The starting design is a 63-residue minibinder that lays two helices and an N-terminal loop against a glutathione peroxidase, at a site made mostly of loops.

Target: MKQSIFIAAAFLLLSMVAAKKTSFYDFKMKTLEGKDFDFNSLKGKKVLLVNVASQCGYTPQYEELQKLSEQYKDKLVVIGFPSNSFFQEQKNSEEIATFCKKNYGVTFTMMEKIDVKGNGQHPLYKWLSTKDMNGWNDKSPAWNFNKYLVNEKGELIKYYGSGTKPLSKEITDQI

Starting design: QNLFDDFFGDDEDLDEEQMLRKARRLLKEKNVMYPEDMSDEETYRGMGTLYRLDRARRRRQRQ

A model of the two together, with the target as the first chain:
């Protein structure tokens, strides 16, 4: 009886440790330029996360993403995530970086190219699209330029499909 | 004149399958790809091709 109680208590403690949820601020990635980026640095600001591609009908949304980033830079961090998950991105990071800068003057943070859906989905996008991890949302990106809004406390609060433009009221009203 | 007008102009937050069906229709309409059955990957790649063709066309028209 006493040994069964100790085993059960040890199992409960291990279960509690194993069940600790990953915070949005626990993520670490490399930028498109290869620099380390710690999501802990995002505390206190809203974050708009957007999976992007260079050869997509929605690619012109880079223009509005840049404007959004400039207009709200004291409240909002815009982060682009290049992805070939929809087969419309360039092969290497230098080509991606050059395209964004030359065609759209992008200055907001661009991360390394990742998978945003499927079995190879990056852990960040698994967090964004798994209800038990983020609290409510189970929608993965349906196409390029899907958007996720995280508040100043690291909580996911909105998901937007490709058709919701960066400067729309649906987005700007939440900033 | 914009090849994507139907795809963007009435664009709603569709799920991936709905987006793929819409994309296949556009690709067939524009004679970009017309296999008997387009896979999801073929459909994504076809939409990228359509974008590149439309971008090149627009660049020529501005000259």
């Amino acid at each position: 009886m006493k040994q069964s109680i100790f085993i059960a208590a040890a199992f409960l403690l291990l279960s509690m440790v194993a069940a600790k949820k990953t915070s949005f601020y626990d993520f670490k990635m490399k930028t498109l330029e290869g620099k380390d980026f710690d999501f802990n640095s995002l505390k206190g600001k809203k974050v708009l996360l957007v999976n992007v591609a260079s050869q997509c009908g929605y690619t012109p949304q880079y223009e509005e993403l840049q404007k959004l980033s400039e207009q709200y830079k004291d409240k909002l961090v815009v982060i682009g995530f290049p992805s070939n998950s929809f087969f419309q991105e360039q092969k290497n990071s230098e080509e991606i970086a050059t395209f964004c800068k030359k065609n759209y003057g992008v200055t907001f943070t661009m991360m390394e190219k990742i998978d945003v859906k499927g079995n190879g989905q990056h852990p960040l996008y698994k967090w964004l699209s798994t209800k038990d991890m983020n609290g409510w949302n189970d929608k993965s990106p349906a196409w390029n330029f899907n958007k996720y809004l995280v508040n100043e406390k690291g909580e996911l609060i909105k998901y937007y499909g490709s058709g919701t433009k960066p400067l729309s009221k649906e987005i700007t009203d939440q900033i | 004149q914009n090849l994507f007008d139907d795809f963007f102009g009435d664009d709603e937050d569709l799920d991936e399958e709905q987006m793929l069906r819409k994309a296949r229709r556009l690709l067939k309409e524009k004679n970009v790809m017309y296999p008997e059955d387009m896979s999801d990957e073929e459909t994504y790649r076809g939409m990228g091709t359509l974008y590149r063709l439309d971008r090149a066309r627009r660049r020529r028209q501005r000259q």

The binder's first helix meets the target's K117, A142 and W143, while its second runs past W143, F86, F87 and the stretch from Q55 to G57. The binder's loop reaches the target's G57, Y58 and G163. All structures and outcomes here are computed predictions, not measurements.

## Mutant 1: G48L

Binder G48, in the second helix, only grazes the target's Q55 and Q88. With leucine there, predicted affinity falls. The mutant cannot be placed reliably on the target, so the cause is uncertain; this design may have trouble accommodating the added bulk.

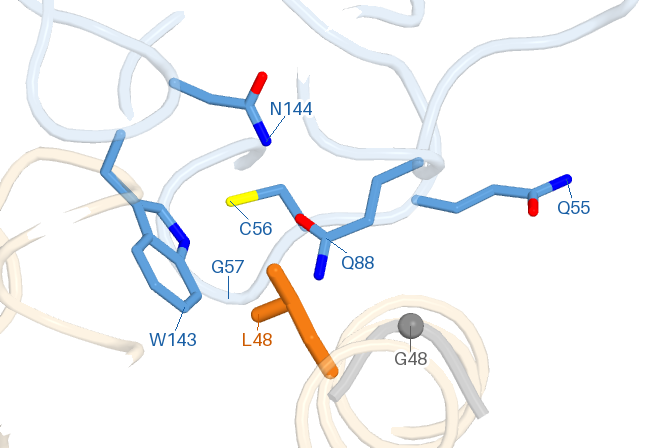
G48L overlaid on the earlier pose near target Q55, Q88 and W143, with the old side chain gray, the new one orange and target residues blue. Here and below, any dashes link polar atoms that lie close in one sampled model; the text counts only contacts that most of the models share.

## Mutant 2: L20F

L20, in the binder's first helix, rests against target W143. The phenylalanine mutant ranks worse and has no dependable binding geometry. Aromatic rings can pair well, but a larger, stiffer side chain may fit poorly here.

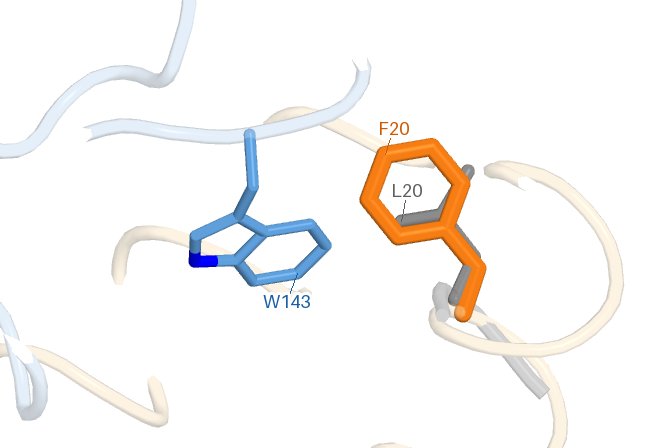
L20F overlaid on the earlier pose beside target W143.

## Mutant 3: M19I+E41M+Y44L

Binder M19 touches target W143, and E41 touches target F87. Binder Y44 lies against the target's F86, F87 and W143, and its backbone hydrogen-bonds to Q88. This mutant is expected to be a weaker binder, and its placement is uncertain. Losing the tyrosine ring amid the target's aromatic residues is a plausible cause, though the replacements cannot be separated.

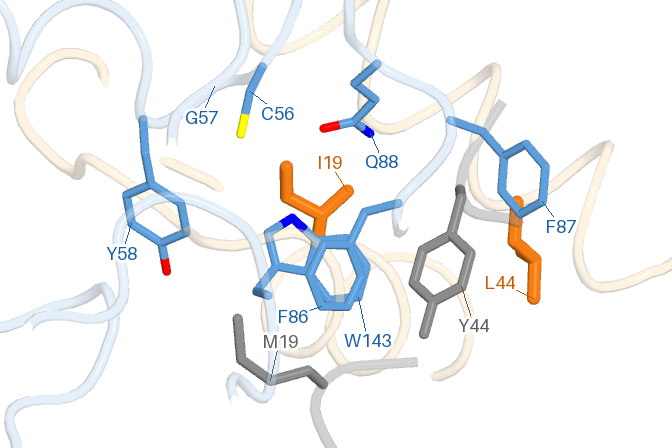
Y44L and M19I overlaid on the earlier pose near target F86, F87, Q88 and W143.

## Mutant 4: R45D

R45, in the binder's second helix, leans on target F87. Aspartate comes out behind in the prediction, with no reliable pose. Arginine can lay its long chain and flat, positive tip against a ring, which a short, negative side chain probably cannot imitate.

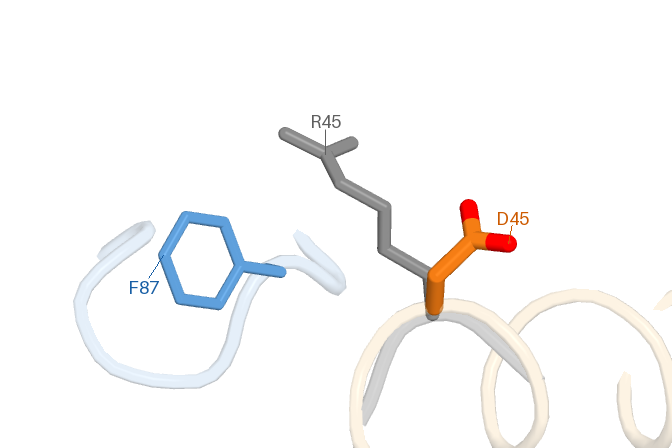
R45D overlaid on the earlier pose beside target F87.

## Mutant 5: A23M+E29R+P35S

In the binder's first helix, A23 just reaches target W143. Neither E29, in the same helix, nor the loop residue P35 makes a lasting target contact. Predicted affinity rises, and all three replacements are carried forward.

M23 now sits against W143, while R29 and S35 remain out of steady contact. Binder F4 loses its contact with target G57, L20 its contact with W143, and R52 its hydrogen bond to Q55. Flexible, nonpolar methionine suits a tryptophan ring and may explain the gain, but the other replacements could contribute through the binder's fold.

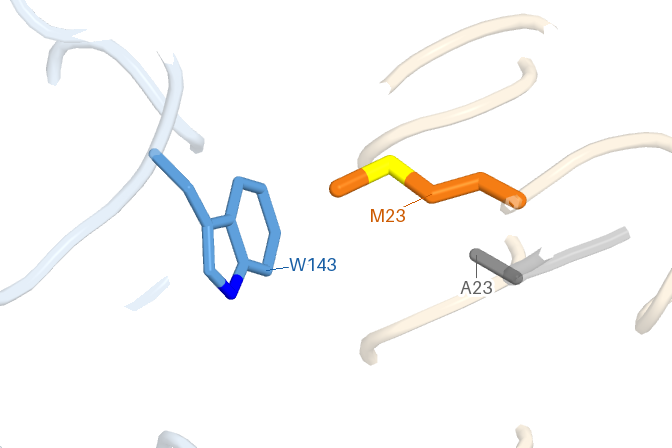
A23M beside target W143.

## Mutant 6: D15L

The binder's loop residue D15 brushes target A142. With leucine, the design is predicted to bind more weakly than the best design so far. L15 still hardly reaches A142. Elsewhere, binder F4 regains target G57 and E12 hydrogen-bonds to target T164, while F8 loses G57. The loop seems to shift without giving leucine a useful surface to cover.

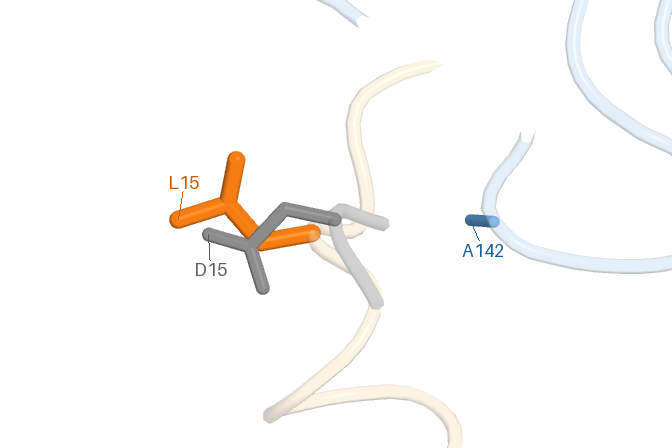
D15L beside target A142.

## Mutant 7: M47D

M47, in the binder's second helix, contacts target W143. Predicted affinity falls sharply with aspartate, and no trustworthy pose emerges. A charge beside the tryptophan would probably lose water without finding a partner, and aspartate also favors helices less than methionine does.

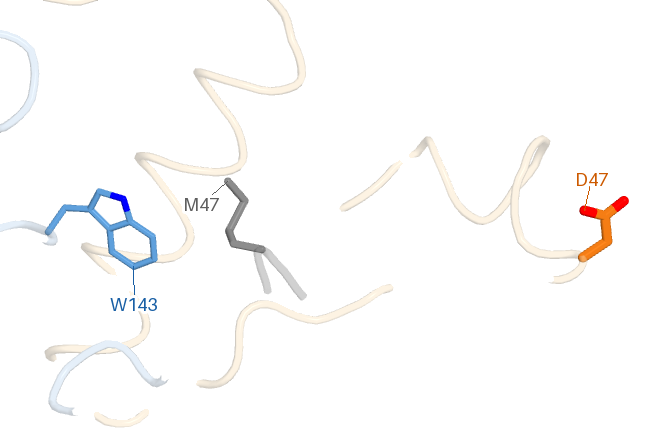
M47D overlaid on the earlier pose beside target W143.

## Mutant 8: F7Y+D15M+E16K

In the binder's loop, F7 lightly touches target Y58, and D15 grazes target A142. Binder E16, in the first helix, lies against the target's A142 and K117, forming a salt bridge with the lysine. The mutant ranks far worse, and its position on the target is unresolved. Turning that charge attraction into repulsion is a likely cause, although E16K is not tested alone.

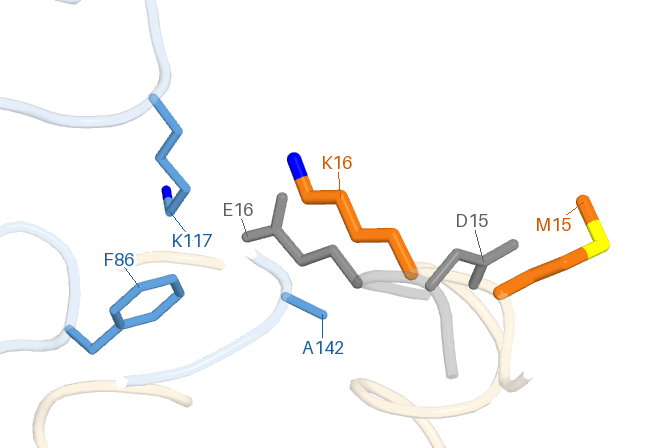
E16K and D15M near target F86, K117 and A142.

## Mutant 9: E41F

E41, in the binder's second helix, rests on target F87. The phenylalanine mutant is expected to be a weaker binder and lacks a convincing pose. The contacts do not explain why, but a nearby target ring evidently does not guarantee a place for another.

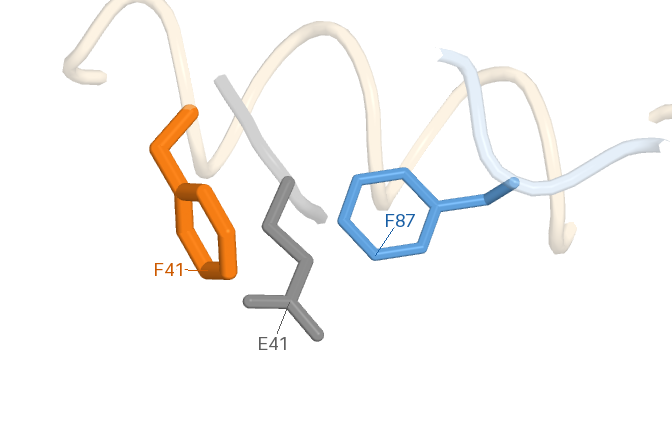
E41F beside target F87.

## Mutant 10: F8Y

The binder's loop residue F8 covers the target's G57 and Y58. Tyrosine comes out ahead in the prediction, and this mutant becomes the best design so far. Y8 keeps those contacts, adds target C56 and hydrogen-bonds to the backbone of G57. The hydroxyl probably helps anchor the loop while the ring preserves the existing fit.

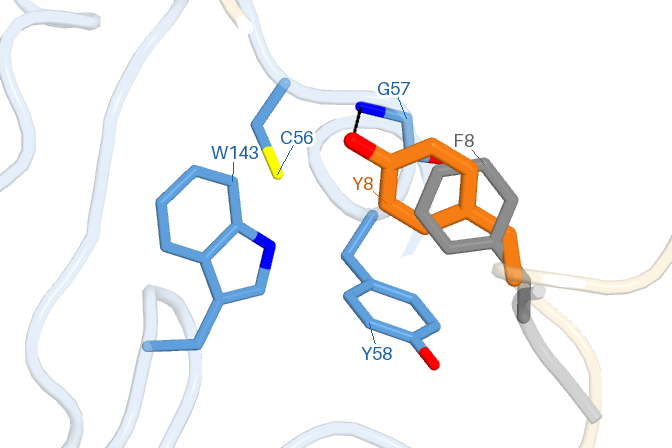
F8Y near target C56, G57, Y58 and W143.

## Mutant 11: F7L

The neighboring binder residue, F7, makes only glancing contact with the target's Y58 and W143. With leucine, the design is predicted to bind much more weakly. L7 has no persistent target contact. So small a loss hardly explains so large an effect; the phenylalanine may also support the binder's own loop.

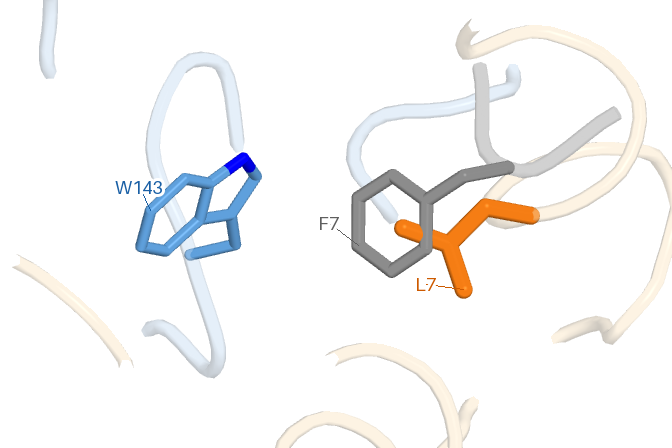
F7L near target W143.

## Mutant 12: G48L

The first mutant's replacement returns, now in a design carrying F8Y+A23M+E29R+P35S, where binder G48 skims target Q88. Predicted affinity rises, and leucine is carried forward. L48 settles against target Q55, and binder R52 recovers its hydrogen bond to that glutamine.

Leucine may fill spare space and steady the helix. Since it ranks worse in the starting design, the benefit appears to depend on the intervening replacements, perhaps through a shift in how the binder sits.

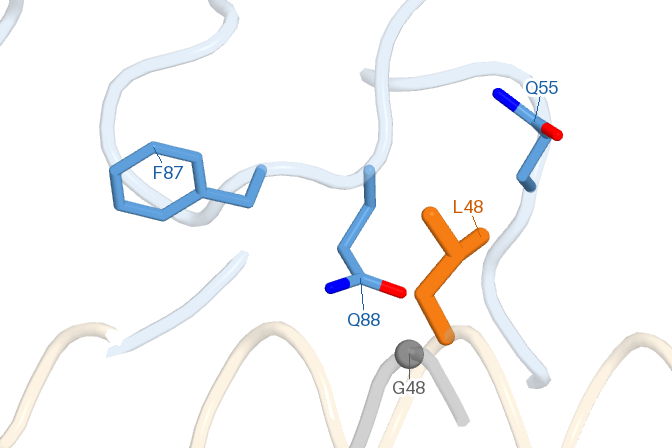
G48L near target Q55, F87 and Q88.

## Mutant 13: E16D+L48E+Y51Q

Binder E16 forms the salt bridge with target K117. In the binder's second helix, L48 touches target Q55, and Y51 lies over Q55 and C56. The mutant ranks worse than the best design so far.

D16 keeps the bridge and hydrogen-bonds to target S140, E48 contacts F87 instead of Q55, and Q51 retains only Q55. Binder D13, M19 and M47 gain contacts with target G161, A142 and W143, respectively, but the hydrogen bonds from Y44 to Q88 and from R52 to Q55 disappear. Poorer coverage of Q55 and C56 may outweigh the gains, though no single replacement can be blamed.

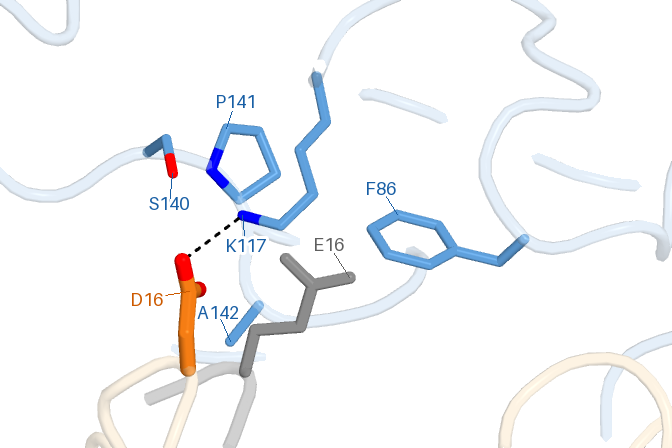
E16D near target K117, S140 and A142.

## Mutant 14: Y51K

Here binder Y51, lying across the target's Q55 and C56, is replaced alone. Lysine comes out far behind in the prediction, leaving the pose uncertain. A narrow, charged chain is probably a poor substitute for the broad ring.

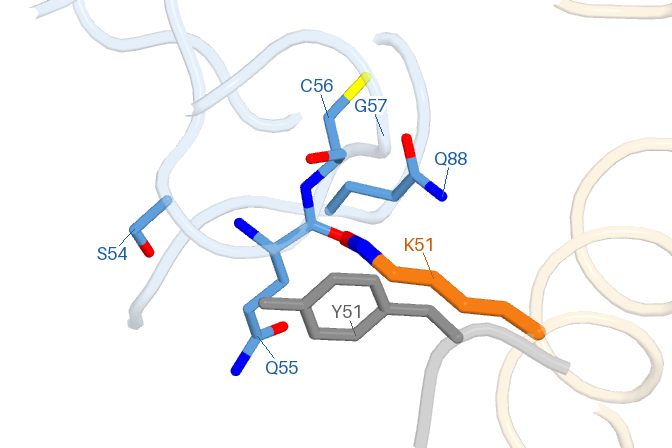
Y51K near target Q55, C56 and G57.

## Mutant 15: Y51E

Glutamate now takes the place of the same tyrosine over target Q55 and C56. Predicted affinity falls. E51 touches C56 but not Q55; binder Y8 loses C56, while M19 gains target A142. Since either charge ranks worse at this position, loss of the ring is the likely shared cause.

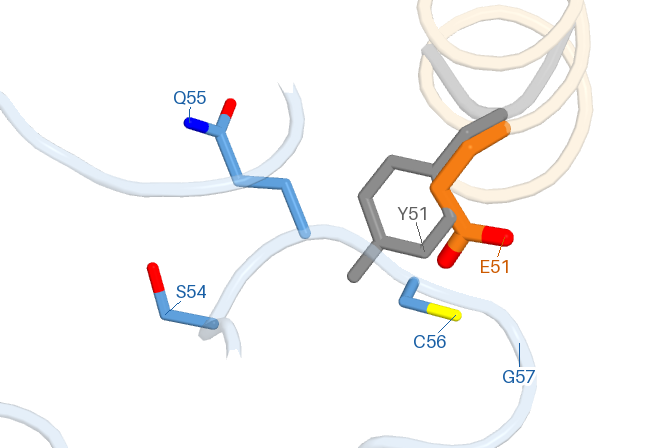
Y51E near target Q55, C56 and G57.

## Mutant 16: D13A+Y51R+R52K

The binder's loop residue D13 has no stable target contact, Y51 covers target Q55 and C56, and R52 hydrogen-bonds to Q55. This mutant is expected to be a much weaker binder and cannot be positioned with confidence. That fits the other replacements of Y51, although R52K and D13A may contribute.

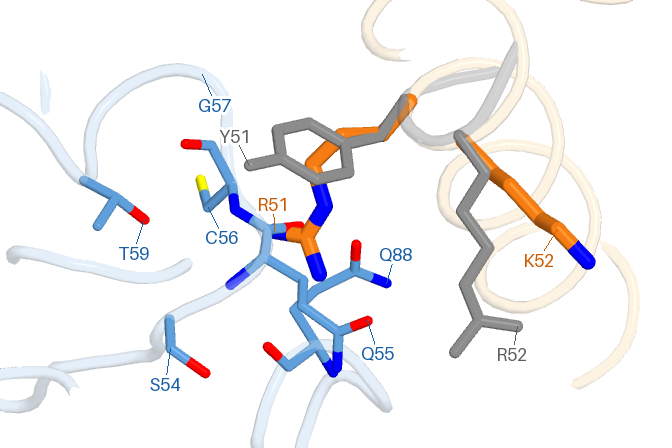
Y51R and R52K overlaid on the earlier pose near target Q55, C56 and G57.

## The resulting design

The best design overall is mutant 12, carrying F8Y+A23M+E29R+P35S+G48L. It ranks far better than the starting design, and its interface is predicted with confidence.

Final design: QNLFDDFYGDDEDLDEEQMLRKMRRLLKRKNVMYSEDMSDEETYRGMLTLYRLDRARRRRQRQ

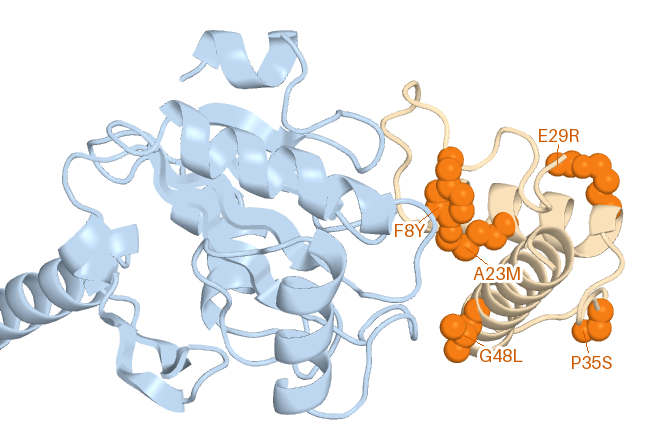
The whole final complex, with the target pale blue, the binder pale orange and side chains that differ from the start as orange spheres.

The predictions favor nonpolar coverage of the target's aromatic residues. Binder M19 and M23 meet target W143, and Y44 spans F86, F87 and W143. Long polar side chains, E41 and R45, flank target F87. Around target Q55 to Y58, the preferred binder residues are tyrosine at 8, for its ring and backbone-directed hydrogen bond, tyrosine at 51, and leucine at 48 when the other retained replacements are present.

Polar contacts complete the modelled interface. Binder E16 and D10 offer negative charges to target K117 and K165, R52 hydrogen-bonds to target Q55, and the backbone of G9 bonds to target Y58.

The predictions disfavor charged residues at binder position 51, aspartate at 45 or 47, phenylalanine at 20 or 41, and leucine at 7 or 15. A positive charge facing target K117 is probably also best avoided.